# Fitting an antibody to an Hfq-related protein

The starting design is an antibody Fv whose heavy and light chains both rest against the target, an Hfq-related domain-containing protein from Synechococcales. None of these binders has been made or tested, so all structures and binding effects are predictions.

Target sequence: MQSVLGRGGDGFDASQPGIRHIQGLIRHGSPLKLTLLAGEQLQGVLRWQDQDYLAISQEGQPLTLVNRHAIAMLQSLA

Starting design: VH: EVQLLESGGGLVQPGGSLRLSCAASGFTLSTYDMSWVRQAPGKGLEWVSAISGYDGSIYYADSVKGRFTISRDNSKNTLYLQMNSLRAEDTAVYYCAKTWFNSAYWGQGTLVTVSS VL: DIQMTQSPSSLSASVGDRVTITCRASQSIYKVLNWYQQKPGKAPKLLIYAASNLHSGVPSRFSGSGSGTDFTLTISSLQPEDFATYYCQQLYGMVIMTFGQGTKVEIK

Co-folded model of the target and the binder:
Amino acid sequence: MQSVLGRGGDGFDASQPGIRHIQGLIRHGSPLKLTLLAGEQLQGVLRWQDQDYLAISQEGQPLTLVNRHAIAMLQSLA
Amino acid sequence: EVQLLESGGGLVQPGGSLRLSCAASGFTLSTYDMSWVRQAPGKGLEWVSAISGYDGSIYYADSVKGRFTISRDNSKNTLYLQMNSLRAEDTAVYYCAKTWFNSAYWGQGTLVTVSS
Amino acid sequence: DIQMTQSPSSLSASVGDRVTITCRASQSIYKVLNWYQQKPGKAPKLLIYAASNLHSGVPSRFSGSGSGTDFTLTISSLQPEDFATYYCQQLYGMVIMTFGQGTKVEIK
Repeated sequence: MQSVLGRGGDGFDASQPGIRHIQGLIRHGSPLKLTLLAGEQLQGVLRWQDQDYLAISQEGQPLTLVNRHAIAMLQSLA
Repeated sequence: EVQLLESGGGLVQPGGSLRLSCAASGFTLSTYDMSWVRQAPGKGLEWVSAISGYDGSIYYADSVKGRFTISRDNSKNTLYLQMNSLRAEDTAVYYCAKTWFNSAYWGQGTLVTVSS
Repeated sequence: DIQMTQSPSSLSASVGDRVTITCRASQSIYKVLNWYQQKPGKAPKLLIYAASNLHSGVPSRFSGSGSGTDFTLTISSLQPEDFATYYCQQLYGMVIMTFGQGTKVEIK
């Protein structure tokens, strides 16, 4: 694959409304719930994101990297 | 059962130093966000310092930067606040707190009195 | 950084009254705001988290609302055990916290 825009292949477009919304949640430390496609639910705050992962911090647990494609829903708890 | 027990408070002269301890039980302290919060007699709550359970990052209120140091000893499951160059306005009950966005546990507090 | 201004600083009310306490942030904090209750000689107790969610075990007469910069704690029918001081708290970055000045609620 050839990238003219220098993004290393394809995928991550920081201008997308979903990406910008999530970046806001990260910046403010907004609590949220992730529901995974398999039904598992994680509750915490996001620490960062990249093209493959959302990093969620849950109380007392190691940082969890969640594959973006495994997420069914993201819901703000506020 | 989560329990937090502060100790090390007392009377100290201005310019002096004290080390506060917060012994934690019922959880592993190093993986949780921990804070020191103080309350001067008859006054409101003032956040002082915190250490992140996520990455160990350390934060201070502007009023204490350069004078206070937060630390922890994971082998003793204990949080510390080293207070140097103490001033009269540092007089307060100091609370150790384990907090998350939807939970909070506080100790009973330890009184620090700074007077000549 | 972010300053939290509570009002009123104190109030007197009778049992059964509806009580409203407000908190204003110096900049938008989204809904990242908690409410605490503190009784004399005791450590603070969490009442409301993320602006509007009741903490476990807190009576349903307590409620919270607001987003952005303006937030409200409401006690729908004041009880004798609700005489206390109430604090709002913002949780910028989850670890740093800033408290309002407090609102003392006195029972007539």

Binder residues carry H: or L: for the heavy or light chain, numbered sequentially along each chain. Target residues have no prefix.

In CDR-H3, H:Trp100 lies against Val45 and Ser57 through Glu59, H:Phe101 meets Pro31, Gln43, Gly44 and Leu77, and H:Lys98 forms a salt bridge with Glu59. Nearby, H:Tyr54 covers Arg47 and Leu63. The light chain's CDR-L1 reaches His28, Ser30 and Ala78.

## Asparagine at H:52 and leucine at L:93

What happens with asparagine in place of H:Ser52 and leucine in place of L:Gly93? Predicted binding is reduced. The asparagine, in CDR-H2, only grazes Arg47, which serine did not steadily reach. In CDR-L3, glycine brushed His28, and leucine brushes Ile26 through Gly29 and Arg47. L:Val32 gains contact with Pro31, but neither larger side chain settles firmly, and we cannot assign the loss to either one.

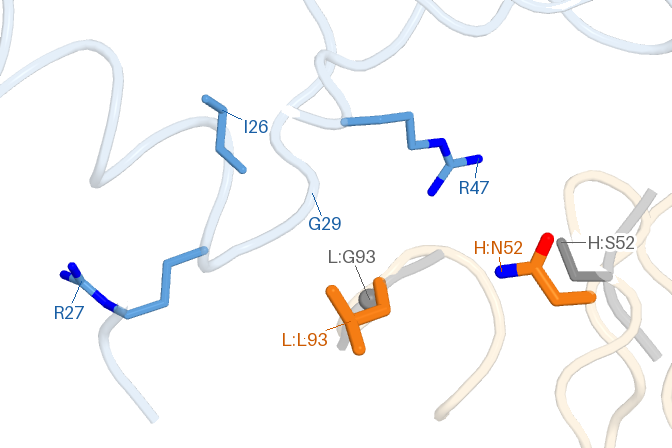
Leucine at L:93 and asparagine at H:52 near Ile26, Arg27, Gly29 and Arg47, with old side chains gray, new ones orange and target residues blue. Throughout, dashed lines are the polar contacts of just the one model drawn; the text goes by what most predictions agree on, which may be fewer bonds.

## Asparagine at H:31

How does asparagine fare in place of H:Thr31? Predicted binding is essentially unchanged, and the starting design remains the running best. Both small polar side chains rest on Gly60 from CDR-H1, apparently doing the same job.

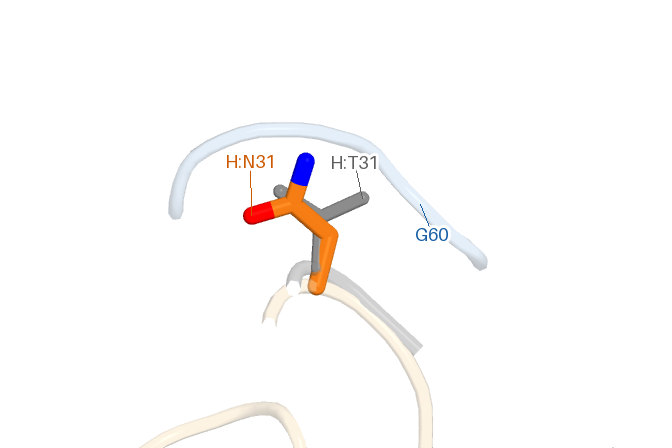
Asparagine replacing H:Thr31 beside Gly60.

## Asparagine at H:31 and threonine at L:28

And if that mutation comes with threonine in place of L:Ser28? The pair is predicted to boost binding, and both carry forward in a new running best. H:Asn31 still rests on Gly60, while neither residue at L:28, in CDR-L1, steadily touches the target. L:Val32 gains Pro31 and H:Phe101 loses Gln43. Since asparagine alone made little difference, the threonine may act indirectly, but the contacts do not show how.

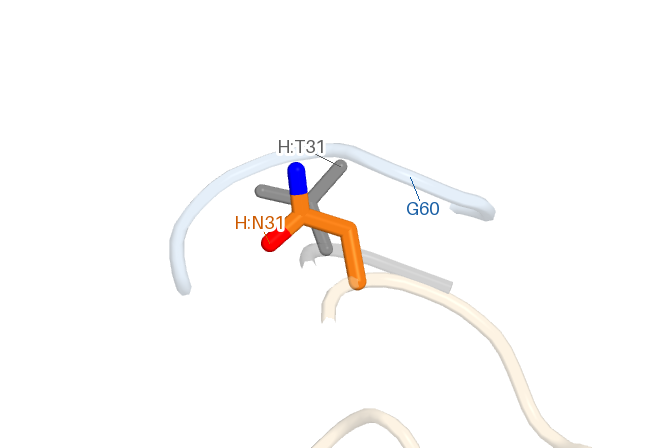
Asparagine replacing H:Thr31 next to Gly60 in the two-mutation variant.

## Threonine at H:31 and aspartate at H:100

What follows from threonine in place of H:Asn31 and aspartate in place of H:Trp100? Predicted binding is sharply reduced, and the variant cannot be placed reliably on the target. Threonine reached Gly60 before, just as asparagine does, so suspicion falls on the aspartate. It removes a broad ring from Ser57, Gln58 and Glu59 and could bring like charges together.

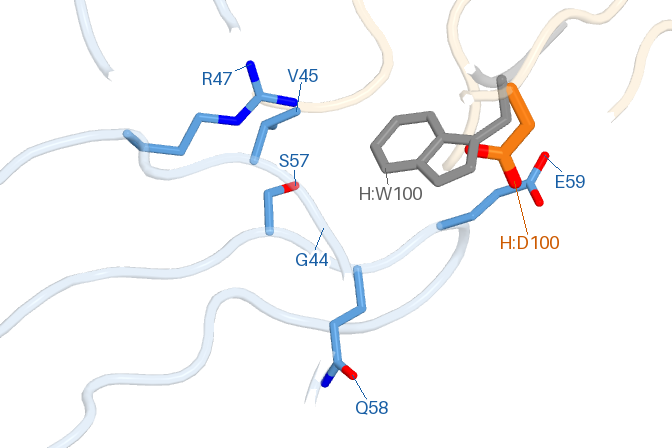
Aspartate replacing H:Trp100, overlaid on the earlier design's pose near Ser57, Gln58 and Glu59.

## Aspartate at H:54

What does aspartate do in place of H:Tyr54? It is predicted to diminish binding greatly, leaving no dependable pose. This CDR-H2 tyrosine lies against both Arg47 and Leu63. An acid can pair with arginine, but one this short probably cannot replace the ring's coverage of the two side chains.

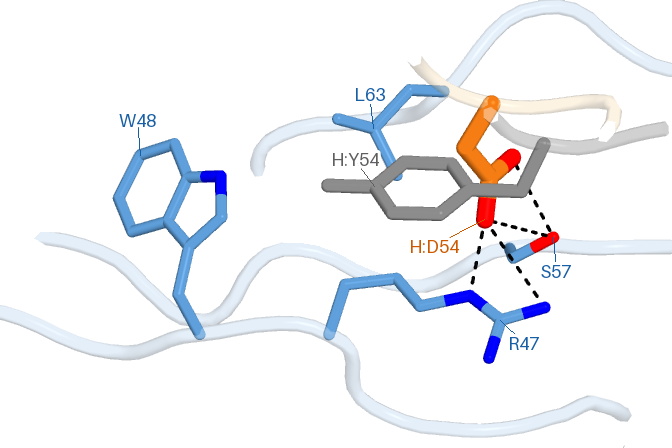
Aspartate replacing H:Tyr54 near Arg47, Trp48, Ser57 and Leu63.

## Glutamate at H:54 and aspartate at L:92

What about glutamate in place of H:Tyr54, with aspartate in place of L:Tyr92? Predicted binding is reduced. The longer acid keeps contact with Arg47 and Leu63, adding a salt bridge to Arg47 and a hydrogen bond to Ser57. In CDR-L3, however, aspartate gives up the tyrosine's contact with His28. The new polar bonds do not make the pair a gain, though each mutation's share is unclear.

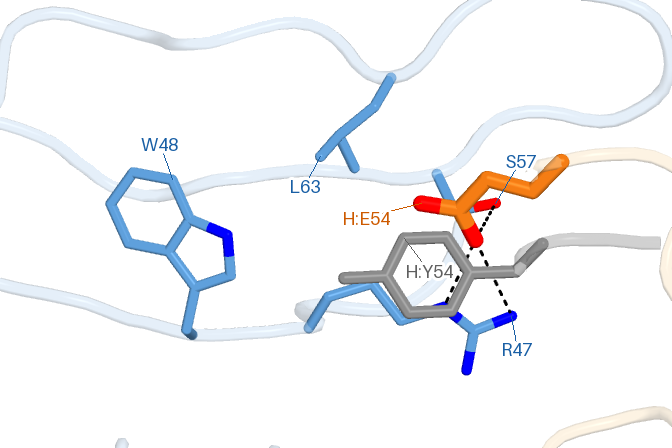
Glutamate replacing H:Tyr54 among Arg47, Trp48, Ser57 and Leu63.

## Serine at H:54 and arginine at H:100

Now take serine in place of H:Tyr54 and arginine in place of H:Trp100: what results? Predicted binding drops steeply, and the binder's position becomes uncertain. Two rings vanish, one from Arg47 and Leu63, the other from Ser57 through Glu59. Arginine could in principle pair with Glu59, but nothing here suggests a rescue. Either mutation, or both, may be responsible.

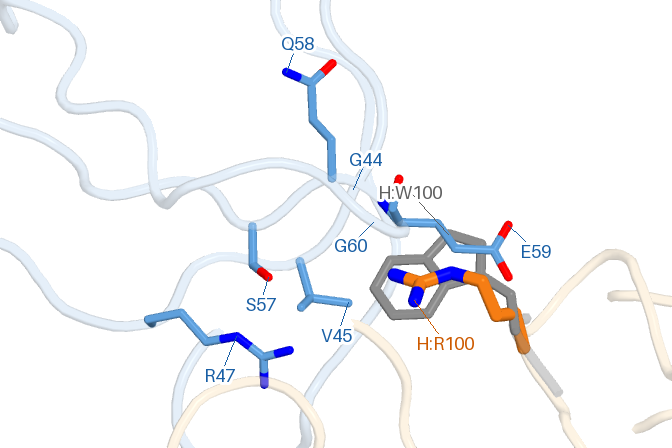
Arginine replacing H:Trp100, overlaid on the earlier design's pose near Val45, Arg47 and Ser57 through Gly60.

## Lysine at H:31 and proline at L:92

Where do lysine in place of H:Asn31 and proline in place of L:Tyr92 leave us? Together they are predicted to diminish binding. Lysine maintains the contact with Gly60, whereas proline lacks the tyrosine's hold on His28. That loss is a plausible cause, although the added charge is not tested separately.

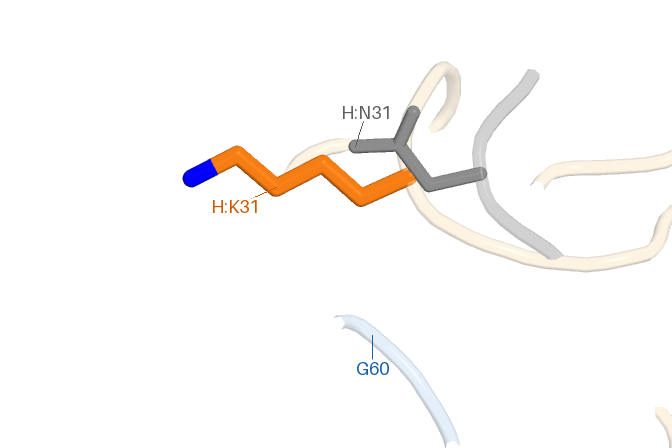
Lysine replacing H:Asn31 beside Gly60.

## Tryptophan at H:101

What changes with tryptophan in place of H:Phe101? Predicted binding stays about level, so phenylalanine is kept. Both rings sit against Pro31 and Leu77. This nonpolar patch seems to have room for the larger ring without rewarding it.

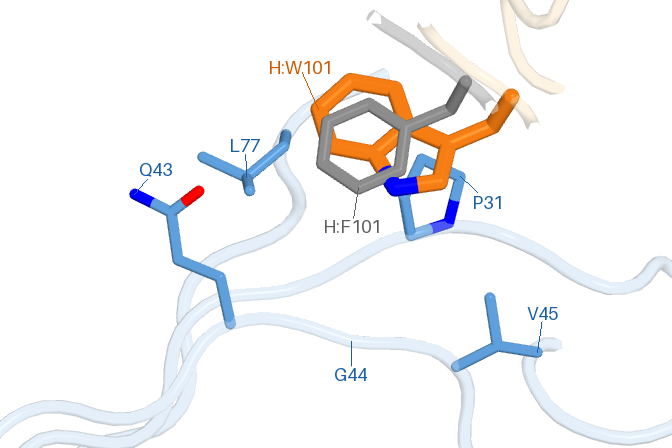
Tryptophan replacing H:Phe101 near Pro31, Gln43, Gly44, Val45 and Leu77.

## Proline at L:31

What is the effect of proline in place of L:Lys31? Predicted binding is greatly improved, and this variant becomes the running best. The lysine only skimmed Ala78. Proline instead nestles against the target's His28, Ser30 and Pro31, where a helix gives way to a loop, and neighboring L:Tyr30 gains a hydrogen bond to Ser30. The compact ring probably fits this turn closely, and its restricted backbone may steady CDR-L1.

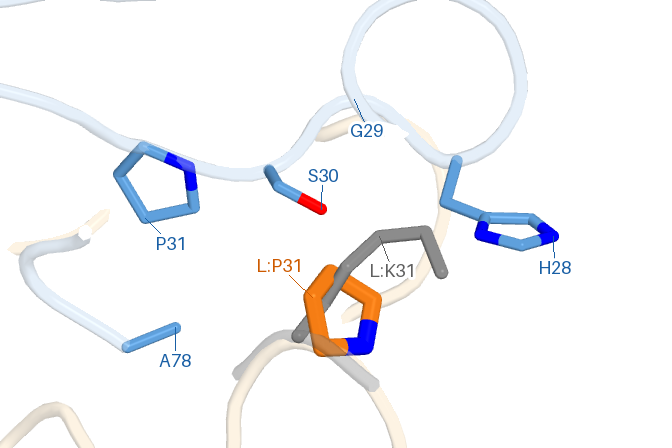
Proline replacing L:Lys31, with the target's His28 through Pro31 and Ala78.

## Leucine at H:102

How does the design respond to leucine in place of H:Asn102? The mutation is predicted to diminish binding. Either side chain makes only glancing contact with Gln43, so the contacts leave this unexplained. A polar residue may simply suit this edge of CDR-H3 better.

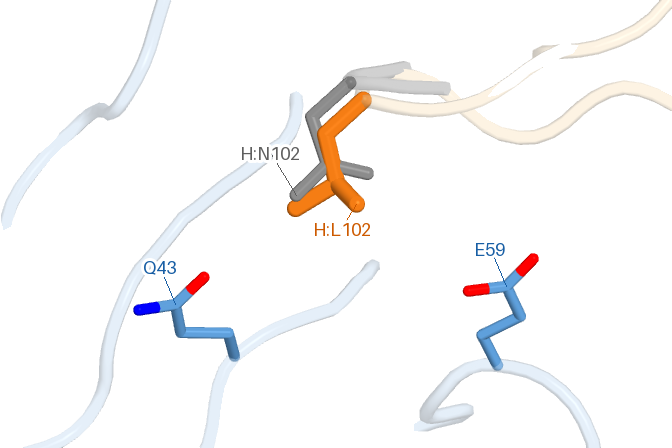
Leucine replacing H:Asn102 near Gln43 and Glu59.

## Phenylalanine at H:100

What comes of phenylalanine in place of H:Trp100? Predicted binding is much reduced. The smaller ring keeps Gln58 and Glu59 but trades Ser57 for Gly44 and Val45. Elsewhere, H:Asp33 gains a salt bridge to Arg47, H:Tyr54 meets Trp48 and H:Phe101 meets Gly44, while H:Asn31 loses Gly60 and H:Tyr32 loses Glu59.

Tryptophan's particular size and shape seem to seat the heavy chain against this loop. That would also fit the results with aspartate and arginine.

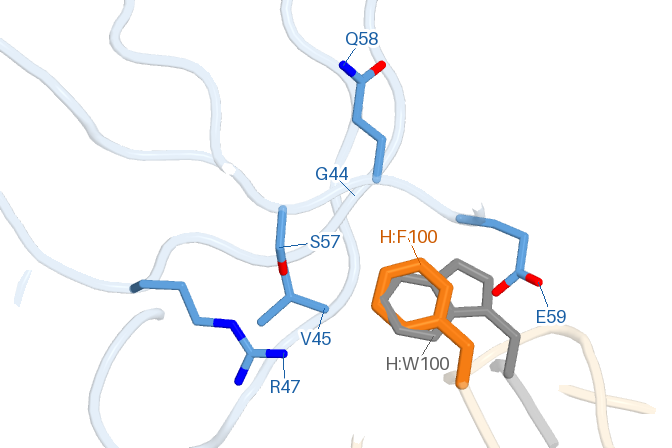
Phenylalanine replacing H:Trp100 among Gly44, Val45, Arg47 and Ser57 through Glu59.

## Glutamate at H:54 and arginine at L:32

What if we put glutamate in place of H:Tyr54 and arginine in place of L:Val32? A large loss of binding is predicted, with no trustworthy pose. The tyrosine covered Arg47 and Leu63, and the valine sat against the target's Pro31. Glutamate allowed a pose earlier, so a long, charged arginine crowding valine's spot is a reasonable suspect, though the other residues differ too.

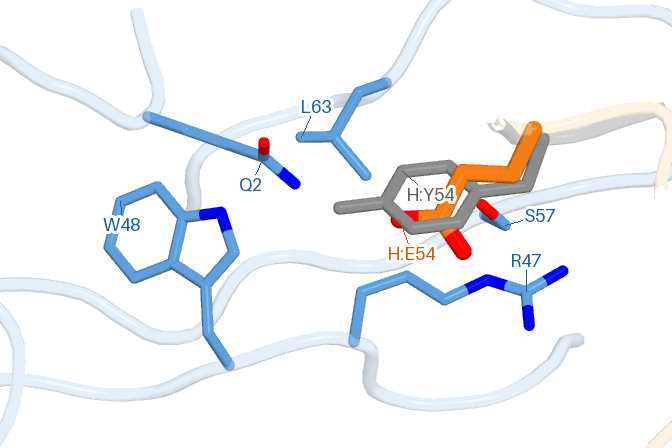
Glutamate replacing H:Tyr54, overlaid on the earlier design's pose near Arg47, Trp48, Ser57 and Leu63.

## Aspartate at L:92

What does aspartate in place of L:Tyr92 do by itself? Predicted binding is reduced. Tyrosine lies against His28, which aspartate scarcely reaches. All three variants lacking this tyrosine weaken that contact and fare worse, suggesting that His28 favors a broad ring here.

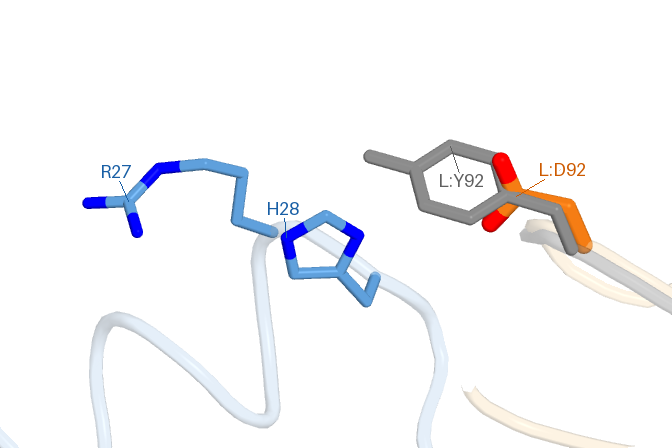
Aspartate replacing L:Tyr92 beside Arg27 and His28.

## Phenylalanine at L:30

How does phenylalanine compare in place of L:Tyr30? Predicted binding is about the same, and tyrosine stays. The ring still meets His28, but the hydrogen bond to Ser30 disappears. That bond therefore seems to contribute little, which points to proline's own fit or stiffness as the source of its benefit.

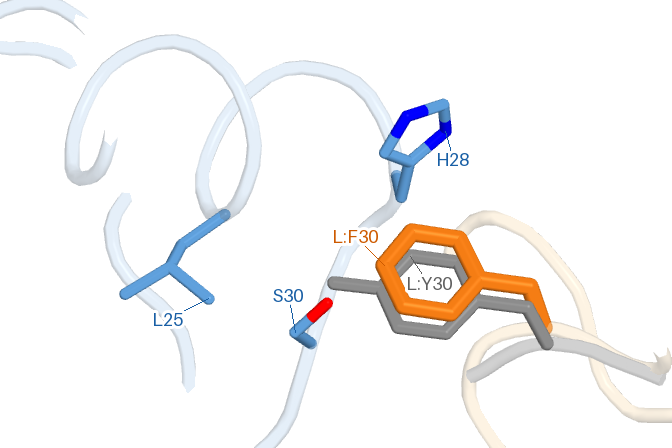
Phenylalanine replacing L:Tyr30 near Leu25, His28 and Ser30.

## The resulting design and what the target favors

The best design overall carries H:Asn31, L:Thr28 and L:Pro31. It has a confidently modelled interface and much better predicted binding than the start.

Final design: VH: EVQLLESGGGLVQPGGSLRLSCAASGFTLSNYDMSWVRQAPGKGLEWVSAISGYDGSIYYADSVKGRFTISRDNSKNTLYLQMNSLRAEDTAVYYCAKTWFNSAYWGQGTLVTVSS VL: DIQMTQSPSSLSASVGDRVTITCRASQTIYPVLNWYQQKPGKAPKLLIYAASNLHSGVPSRFSGSGSGTDFTLTISSLQPEDFATYYCQQLYGMVIMTFGQGTKVEIK

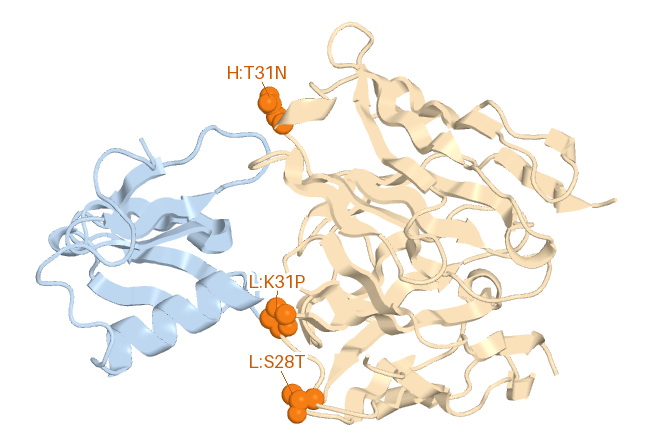
The whole final complex, with the target pale blue, the binder pale orange and side chains that differ from the start as orange spheres.

On the heavy chain, the predictions favor tryptophan at H:100 against Ser57 through Glu59, and tyrosine at H:54 across Arg47 and Leu63. H:101 takes phenylalanine or tryptophan, and H:31 either threonine or asparagine. The salt bridge from H:Lys98 to Glu59 is present in both starting and final designs, but its worth is untested.

On the light chain, they favor close packing around His28 through Pro31: proline at L:31, tyrosine at L:92, and tyrosine or phenylalanine at L:30. Valine at L:32 and glycine at L:93, whose backbone hydrogen-bonds to His28 in the final model, are sensible to keep, though neither was changed alone.

The predictions discourage shrinking the ring at H:100, trading interface aromatics for charged or small side chains, and putting leucine at H:102. On this surface, close fit appears to count for more than an extra salt bridge or hydrogen bond.